# Substitutions in a minibinder against a DUF2141 domain-containing protein

The target was a DUF2141 domain-containing protein from *Hoylesella marshii*.

Target sequence: MKKLILMLAMAAIGSTMAAQNAHITVKGVKNSQGKVLLMVDCKAPQNGEPAKPVMAMADAKVGDVTFDMEIPMAESWTVSVFHDENGDYKMDMDAEGRPAEGYVRKAFQPEKDGTSMVLKLYYPVF

Starting binder: MTEFERNLNEIVSRMSKKNAKRLEALVKKYGKKARSVIMFPYFVYKQMGRDVGDLSVDSIENVLKQ

Folding the sequences together gives this model.
């Protein structure tokens, strides 16, 4: 009985990828035009298989846009955010190859009891 | 050929035949919405030096269904 229960628990754990609820706040959204796109890229543990990236999209609004989502546990997370103001699917670049629309990328380390992630969009100056 | 078409061709040429067909079907189904949802992770992978054939069709589809 005890060994069978342990095998089932270990098999269930071994067949599913651990995940954590994350609260992600994107600050400094300039206007309510278009969409805010977010991607979480998961760095695999040294001897683990890489998890699929998790993506989300929300309507833009001035100030803060928040995302509550499950993301796979990973050695680290790299969060990329893009404000697609005109919905044209292009990340417009200026003459120096910098994004012409709001963008940010930041790395985070998972925390034991949940991870609160904050990113501030940067919009280039003309 | 448009820049999106060139970039999509790069992606699908590095994917399995199954995933390439799935991704092309999403483009046909969702049109302009799919273009943004695909090109965002494409540029992220290029900047990070990751193989764009490893883009997750599941992740793209999940966003498009919202």
């Amino acid at each position: 009985m005890k060994k069978l229960i342990l095998m089932l628990a270990m098999a269930a754990i071994g067949s599913t990828m651990a995940a954590q609820n994350a609260h992600i706040t994107v600050k400094g959204v300039k206007n309510s035009q278009g969409k805010v796109l977010l991607m979480v890229d998961c760095k695999a543990p040294q001897n683990g298989e890489p998890a699929k990236p998790v993506m989300a999209m929300a309507d833009a609004k001035v100030g803060d846009v928040t995302f509550d989502m499950e993301i796979p546990m990973a050695e680290s997370w790299t969060v990329s955010v893009f404000h697609d103001e005109n919905g044209d699917y292009k990340m417009d670049m200026d003459a120096e190859g910098r994004p012409a629309e709001g963008y940010v990328r930041k790395a985070f380390q998972p925390e034991k009891d949940g991870t609160s992630m904050v990113l501030k969009l940067y919009y280039p100056v003309f | 050929m448009t820049e999106f078409e060139r970039n999509l061709n790069e992606i699908v040429s590095r994917m399995s035949k199954k995933n390439a067909k799935r991704l092309e079907a999403l483009v046909k189904k969702y049109g302009k919405k799919a273009r943004s949802v695909i090109m965002f992770p494409y540029f992220v992978y290029k900047q990070m030096g990751r193989d764009v054939g490893d883009l997750s069709v599941d992740s793209i589809e999940n966003v498009l269904k919202q």

All structures and outcomes below were computed rather than measured, and are plausible but untested predictions.

## Step 1: F4L/R35F/V37I/D58N

In the starting binder, F4 and R35 rested against target Y89, V37 grazed target M55 and M57, and D58 made no lasting contact. The substitutions were predicted to weaken binding, so the starting design remained the current lead. Neither L4 nor F35 held target Y89, and binder S36 lost its hydrogen bond to target D84, suggesting a loosened edge of the interface.

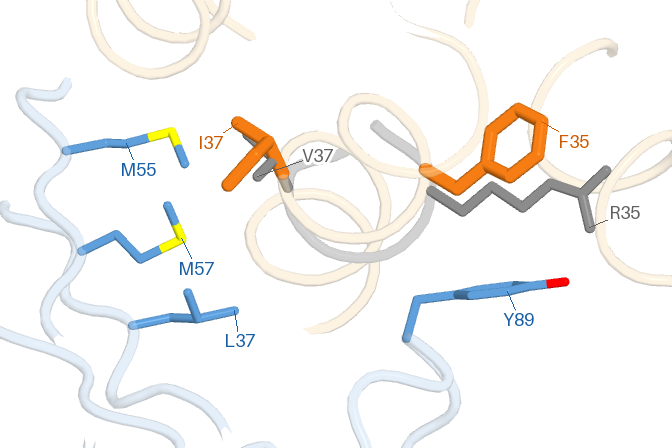
Binder V37I and R35F with target L37, M55, M57 and Y89; in close-ups, old side chains are gray, new ones orange and target residues blue. In every panel, a dashed line is a polar contact in that particular model; the discussion ignores those that don't recur across predictions.

## Step 2: I11M/F43W

Binder I11 lay away from the target, while F43, on helix 3, touched target M91. Predicted affinity rose, and this variant became the current lead. W43 reached target M93, P99 and Y103 as well as M91. Its larger ring probably covered this hydrophobic patch better, although I11M was not tested separately.

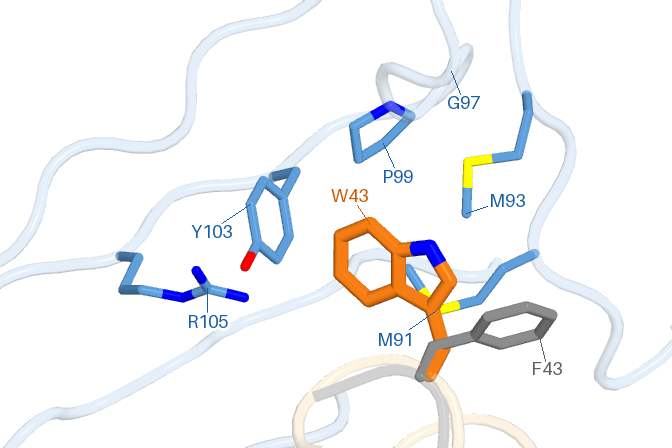
Binder F43W with target M91, M93, P99 and Y103.

## Step 3: V37I/F40V

Binder V37 brushed target M55 and M57, whereas F40 lay across target strand residues L37–M39 and S80–F82 and touched M91. In predicted binding, the variant fell far short of the current lead and was dropped. No reliable binding position emerged. V37I had kept one in step 1, so the likelier cause was valine's inability to fill the ring's space.

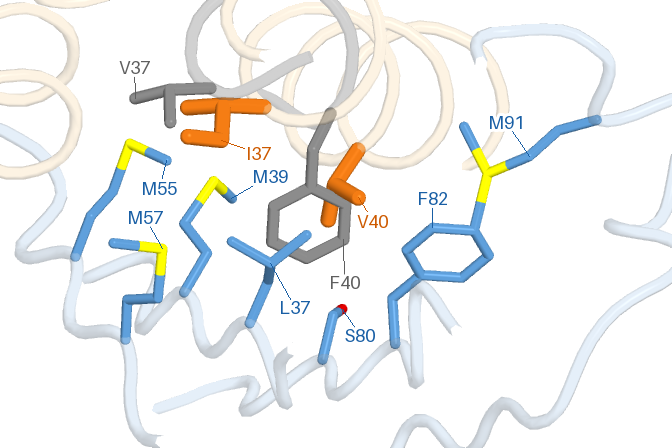
Binder F40V and V37I with target L37, M39, M55 and F82.

## Step 4: W43A/S59Y

Binder W43 covered the patch around target M93, and S59, on helix 4, hydrogen-bonded to the backbone of target M55. When this pair was modelled, the complex was greatly destabilized, and the current lead stood. The binder could not be placed with confidence. Losing the indole or crowding the serine's site with tyrosine could each explain this.

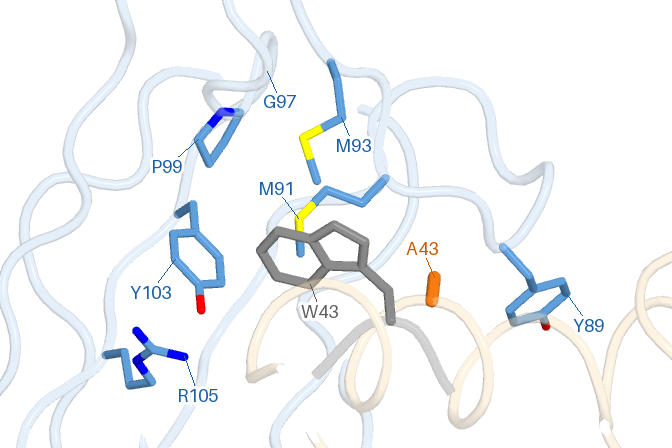
Binder W43A with target M91, M93, P99 and Y103.

## Step 5: K33Q/Y45S/R50S/L55K

Binder Y45 touched target M39 and P53 and hydrogen-bonded to target D41, with which R50 formed a salt bridge. Binder K33 and L55 made only glancing contacts. The variant was expected to bind more weakly than the current lead and was set aside. K55 settled against target P53, but neither serine reached the target, and releasing D41 probably outweighed the gains nearby.

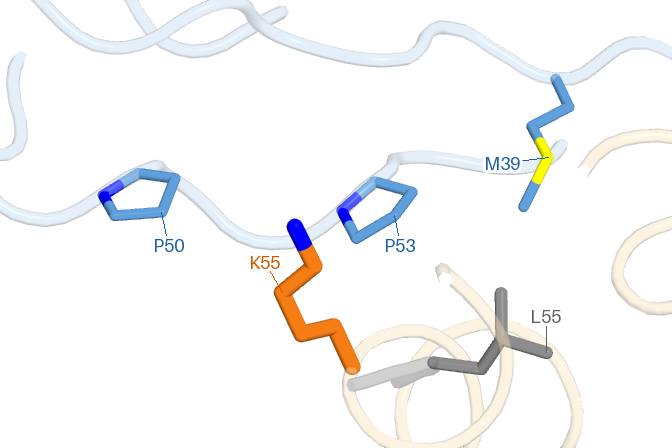
Binder L55K with target M39, P50 and P53.

## Step 6: S36A/P41M

Binder S36 leaned on target Y89 and hydrogen-bonded to its backbone, while P41 touched target M39 and M55. The pair was predicted to strengthen binding and became the current lead. A36 kept the Y89 contact without the hydrogen bonds, M41 kept both methionines, and binder V37 and F40 now packed against target M55. Methionine may have fitted this greasy surface better, and removing proline may have regularized helix 3.

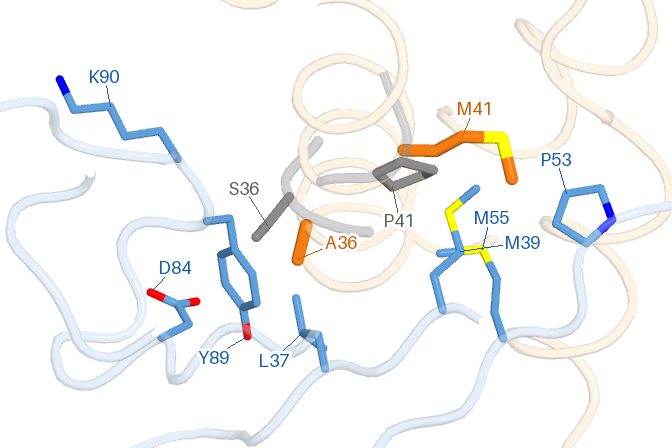
Binder S36A and P41M with target M39, M55 and Y89.

## Step 7: K32R/M41E

Binder K32 skimmed target Y89, and M41 lay against target M39 and M55. Computed affinity was much lower, so the current lead was kept. R32 only grazed target G87 and D88. E41 still met both methionines, but pressing a carboxylate against nonpolar side chains probably cost it water without supplying a partner.

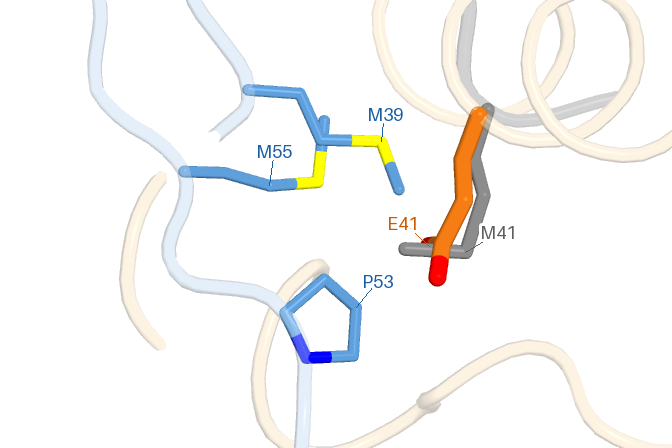
Binder M41E with target M39, P53 and M55.

## Step 8: A36L/W43Y

Binder A36 touched target Y89, and W43 spanned target M91, M93, P99 and Y103. The modelled variant underperformed the current lead and was discarded. Y43 kept the same partners and L36 added target L37 and D84, so the contacts alone did not explain the decline. Tyrosine may have covered less surface, or leucine may have crowded the aspartate.

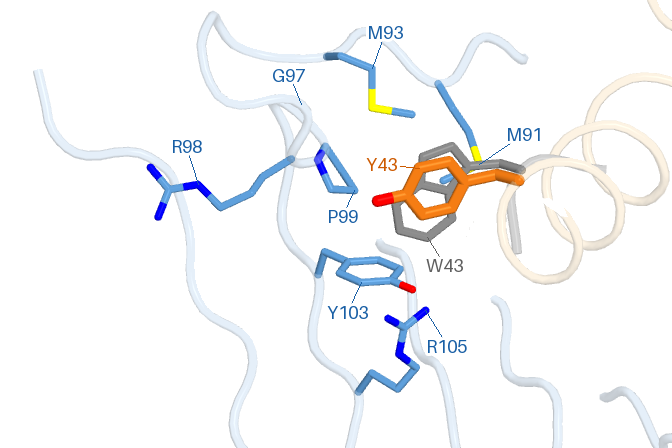
Binder W43Y with target M91, M93, P99 and Y103.

## Step 9: Q47E/I60L

Binder Q47 hydrogen-bonded to target R105, and I60 lightly touched target M55. Modelling these substitutions strongly destabilized the complex, leaving the current lead in place. E47 formed a salt bridge with R105, while L60 lost contact. The contacts offered no clear cause, but a new charge pair evidently did not guarantee improvement.

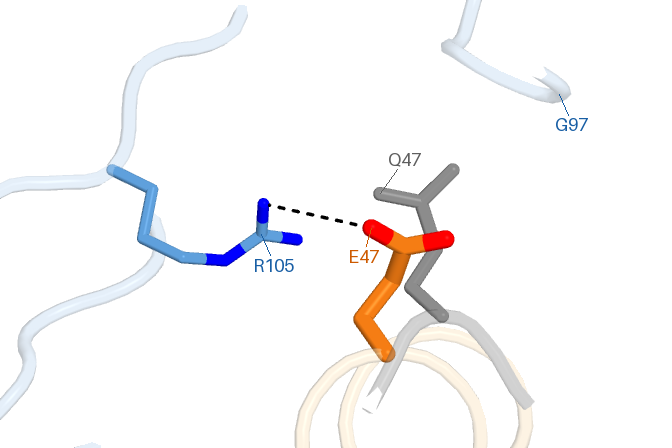
Binder Q47E with target G97 and R105.

## Step 10: K32R/R35K/R50Y/S56D

Binder K32 and R35 brushed target Y89, R50 paired with target D41, and S56 touched target P53. Weaker binding was expected of this variant, and it was not retained. R32 and K35 packed against Y89, and D56 formed a salt bridge with target K52, but binder D58 and S59 lost packing on that loop. Y50 offered D41 a hydrogen bond, perhaps a poor exchange for arginine's charge.

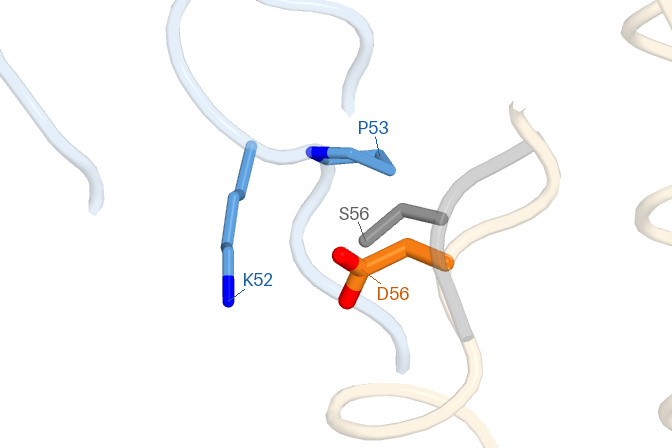
Binder S56D with target K52 and P53.

## Step 11: V44I/V63N

Binder V44 sat on target M39, and V63, on helix 4, on target M55 and A56. The prediction was a sharp weakening of binding, so the current lead stayed. No dependable arrangement of the complex was found. Asparagine probably suited the nonpolar strand poorly, though isoleucine's extra bulk may also have interfered.

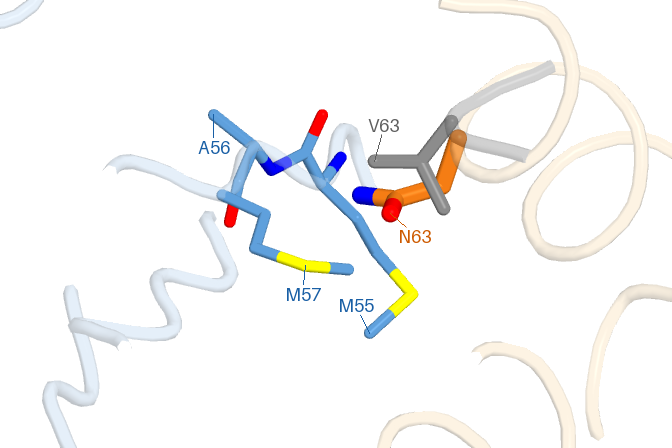
Binder V63N, with the variant laid onto the earlier design's pose, beside target M55, A56 and M57.

## Step 12: M39F/Y45F

Binder M39 just reached target Y89, while binder Y45 rested on target M39. Predicted affinity dropped far below that of the current lead, and the pair was rejected. F39 met target Y89, K90 and M91, and F45 added target P53. However, binder A36 lost Y89 and S59 lost its packing on P53, so the rings may have displaced useful neighbors.

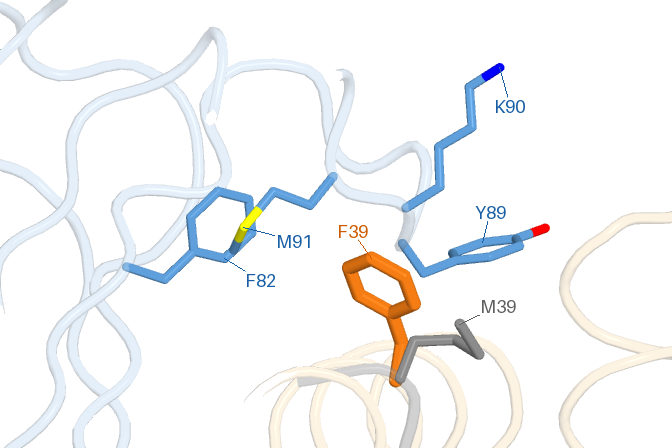
Binder M39F with target F82, Y89, K90 and M91.

## Step 13: M1Q/Q47S/M48E/D58E

Binder M1 made no lasting contact, Q47 hydrogen-bonded to target R105, M48 grazed target D41, and D58 formed a salt bridge with target K52. In predicted binding, the variant outperformed the current lead and replaced it. S47 kept the hydrogen bond while E48 formed a salt bridge with R105, and binder W43 gained a hydrogen bond to the backbone of target G97. These gains apparently outweighed E48's closeness to the like-charged D41 and the loss of the K52 salt bridge.

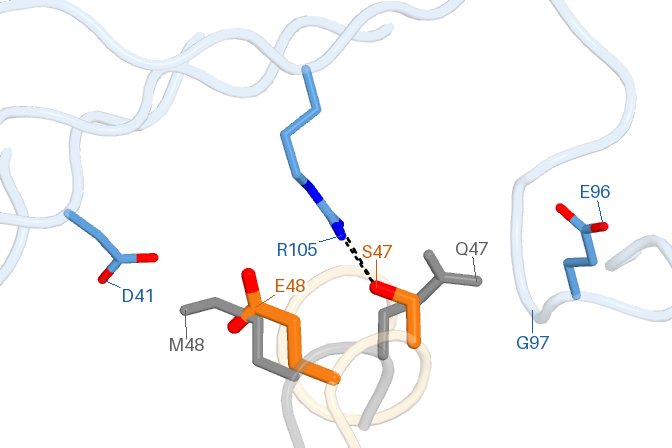
Binder M48E and Q47S with target D41, G97 and R105.

## Step 14: V37I/S59R

Binder V37 packed against target M55, and S59 nestled against target P53, hydrogen-bonding to its backbone. The modelled complex was severely destabilized, and the current lead was unchanged. No trustworthy placement remained. Like tyrosine in step 4, arginine may have been too large for position 59, although V37I could have contributed.

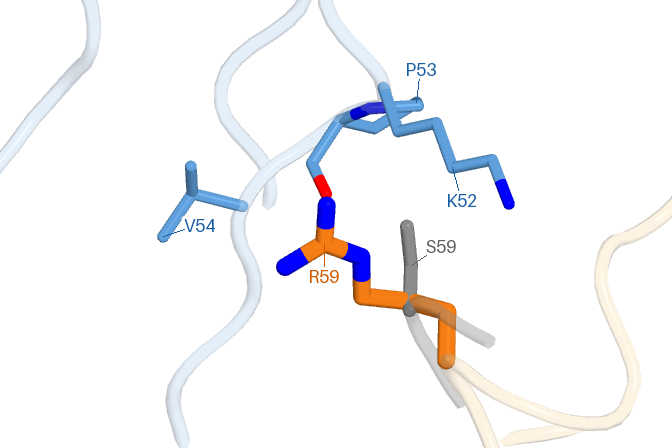
Binder S59R with target K52, P53 and V54.

## Step 15: A36N/F40Y/M41I/E48D

Binder A36 touched target Y89, F40 and M41 covered the target's strands, and E48 paired with target R105. The variant was expected to bind much more weakly than the current lead and was abandoned. The binder shifted: Y40 hydrogen-bonded to the backbone of target S80 but lost target L37–M39, and binder S47 released R105. N36 bonded to the backbone of target D88, while I41 and D48 kept their partners. The added hydroxyl may have pushed the ring out of its nonpolar seat.

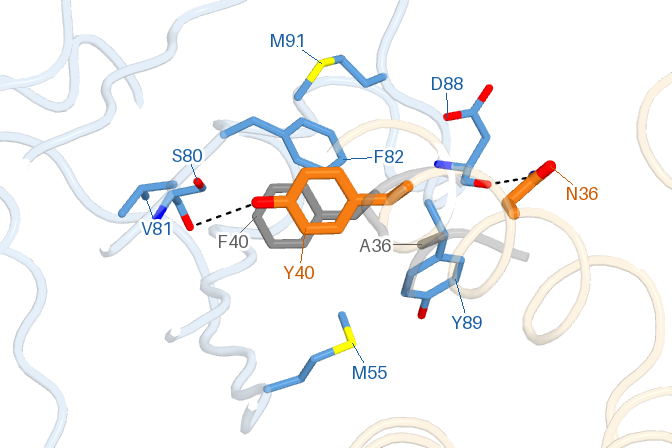
Binder F40Y and A36N with target S80, F82, D88 and Y89.

## Step 16: S47Q/L55I

Binder S47 hydrogen-bonded to target R105, and L55 had no lasting contact. The pair was predicted to weaken binding and was not adopted. Q47 only brushed target M93, and binder S56 and S59 lost packing on target P53. Glutamine had reached R105 before step 13, so serine may simply have fitted better beside binder E48.

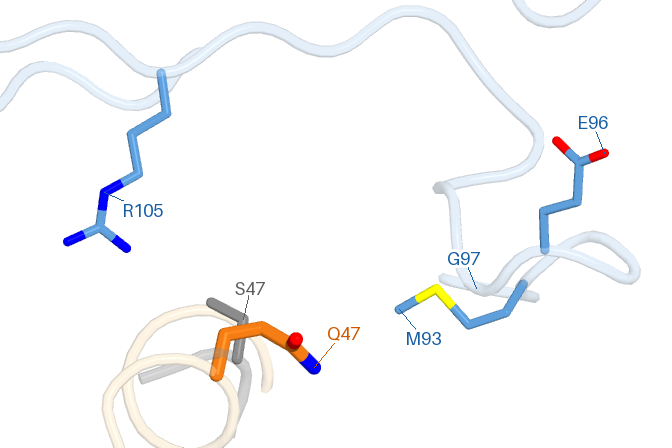
Binder S47Q with target M93, G97 and R105.

## Step 17: K32L/K46R

Binder K32 skimmed target G87 and D88, while K46 had no steady partner. Computed affinity was similar to that of the current lead, which was kept. Neither new side chain engaged the target, consistent with both positions being peripheral.

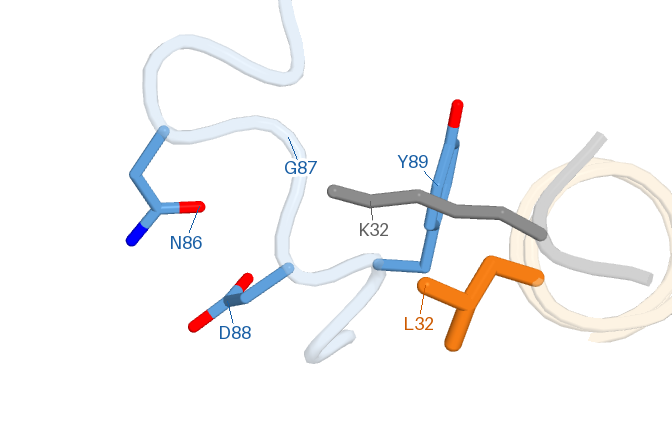
Binder K32L with target G87, D88 and Y89.

## Step 18: E3R/F40L/E48A/S59G

Binder E3 was free of the target, F40 spanned its strands, E48 paired with target R105, and S59 held target P53. The modelled variant bound far less well than the current lead and was dropped. L40 touched only target L37 and M91, while A48 and G59 lost contact. R3 reached target M93, probably too little to offset these losses.

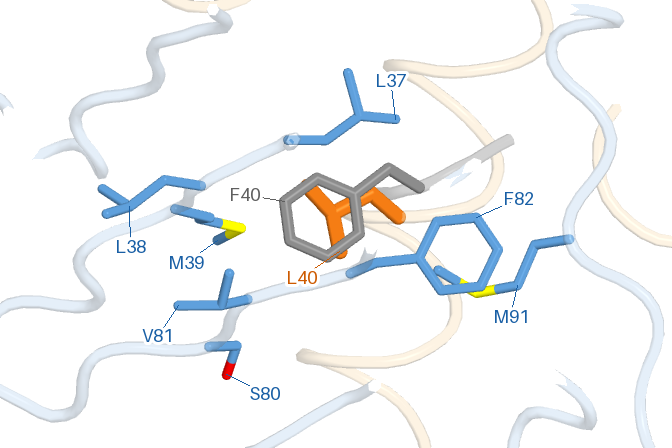
Binder F40L with target L37, M39, F82 and M91.

## The final design

The best design came from step 13 and carried M1Q/I11M/S36A/P41M/F43W/Q47S/M48E/D58E. It was predicted to bind far better than the starting binder, with a confidently modelled interface.

Final binder: QTEFERNLNEMVSRMSKKNAKRLEALVKKYGKKARAVIMFMYWVYKSEGRDVGDLSVESIENVLKQ

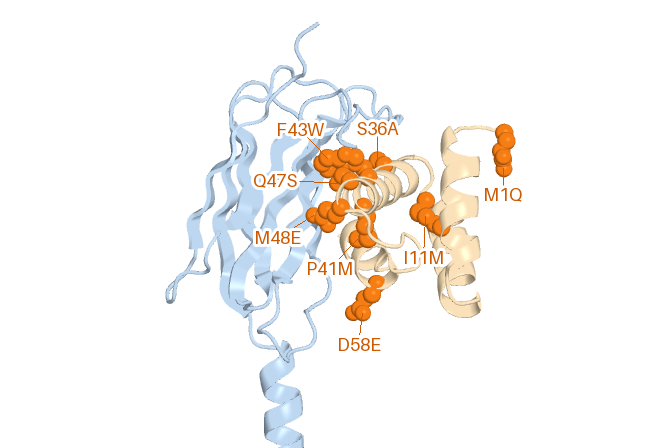
The final complex, with the target pale blue, the binder pale orange and side chains differing from the start as orange spheres.

## What the target wants from a binder

The predictions favored a hydrophobic face on binder helix 3, with phenylalanine at 40 across the target's strands and tryptophan at 43 over target M91, M93, P99 and Y103. Around these, they favored alanine at binder position 36, methionine at 41, and valines at 37, 44 and 63, mostly against the target's exposed methionines.

At the rim, the favored binder residues were S47 and E48 for target R105, R50 for target D41, and a small serine at 59 for the backbone of target P53.

The predictions argued against replacing F40, shrinking W43, enlarging positions 36 or 59, and putting polar groups at 41 or 63. Because substitutions always came in groups, these preferences remain inferences, and extra contacts or salt bridges alone did not reliably improve predicted binding.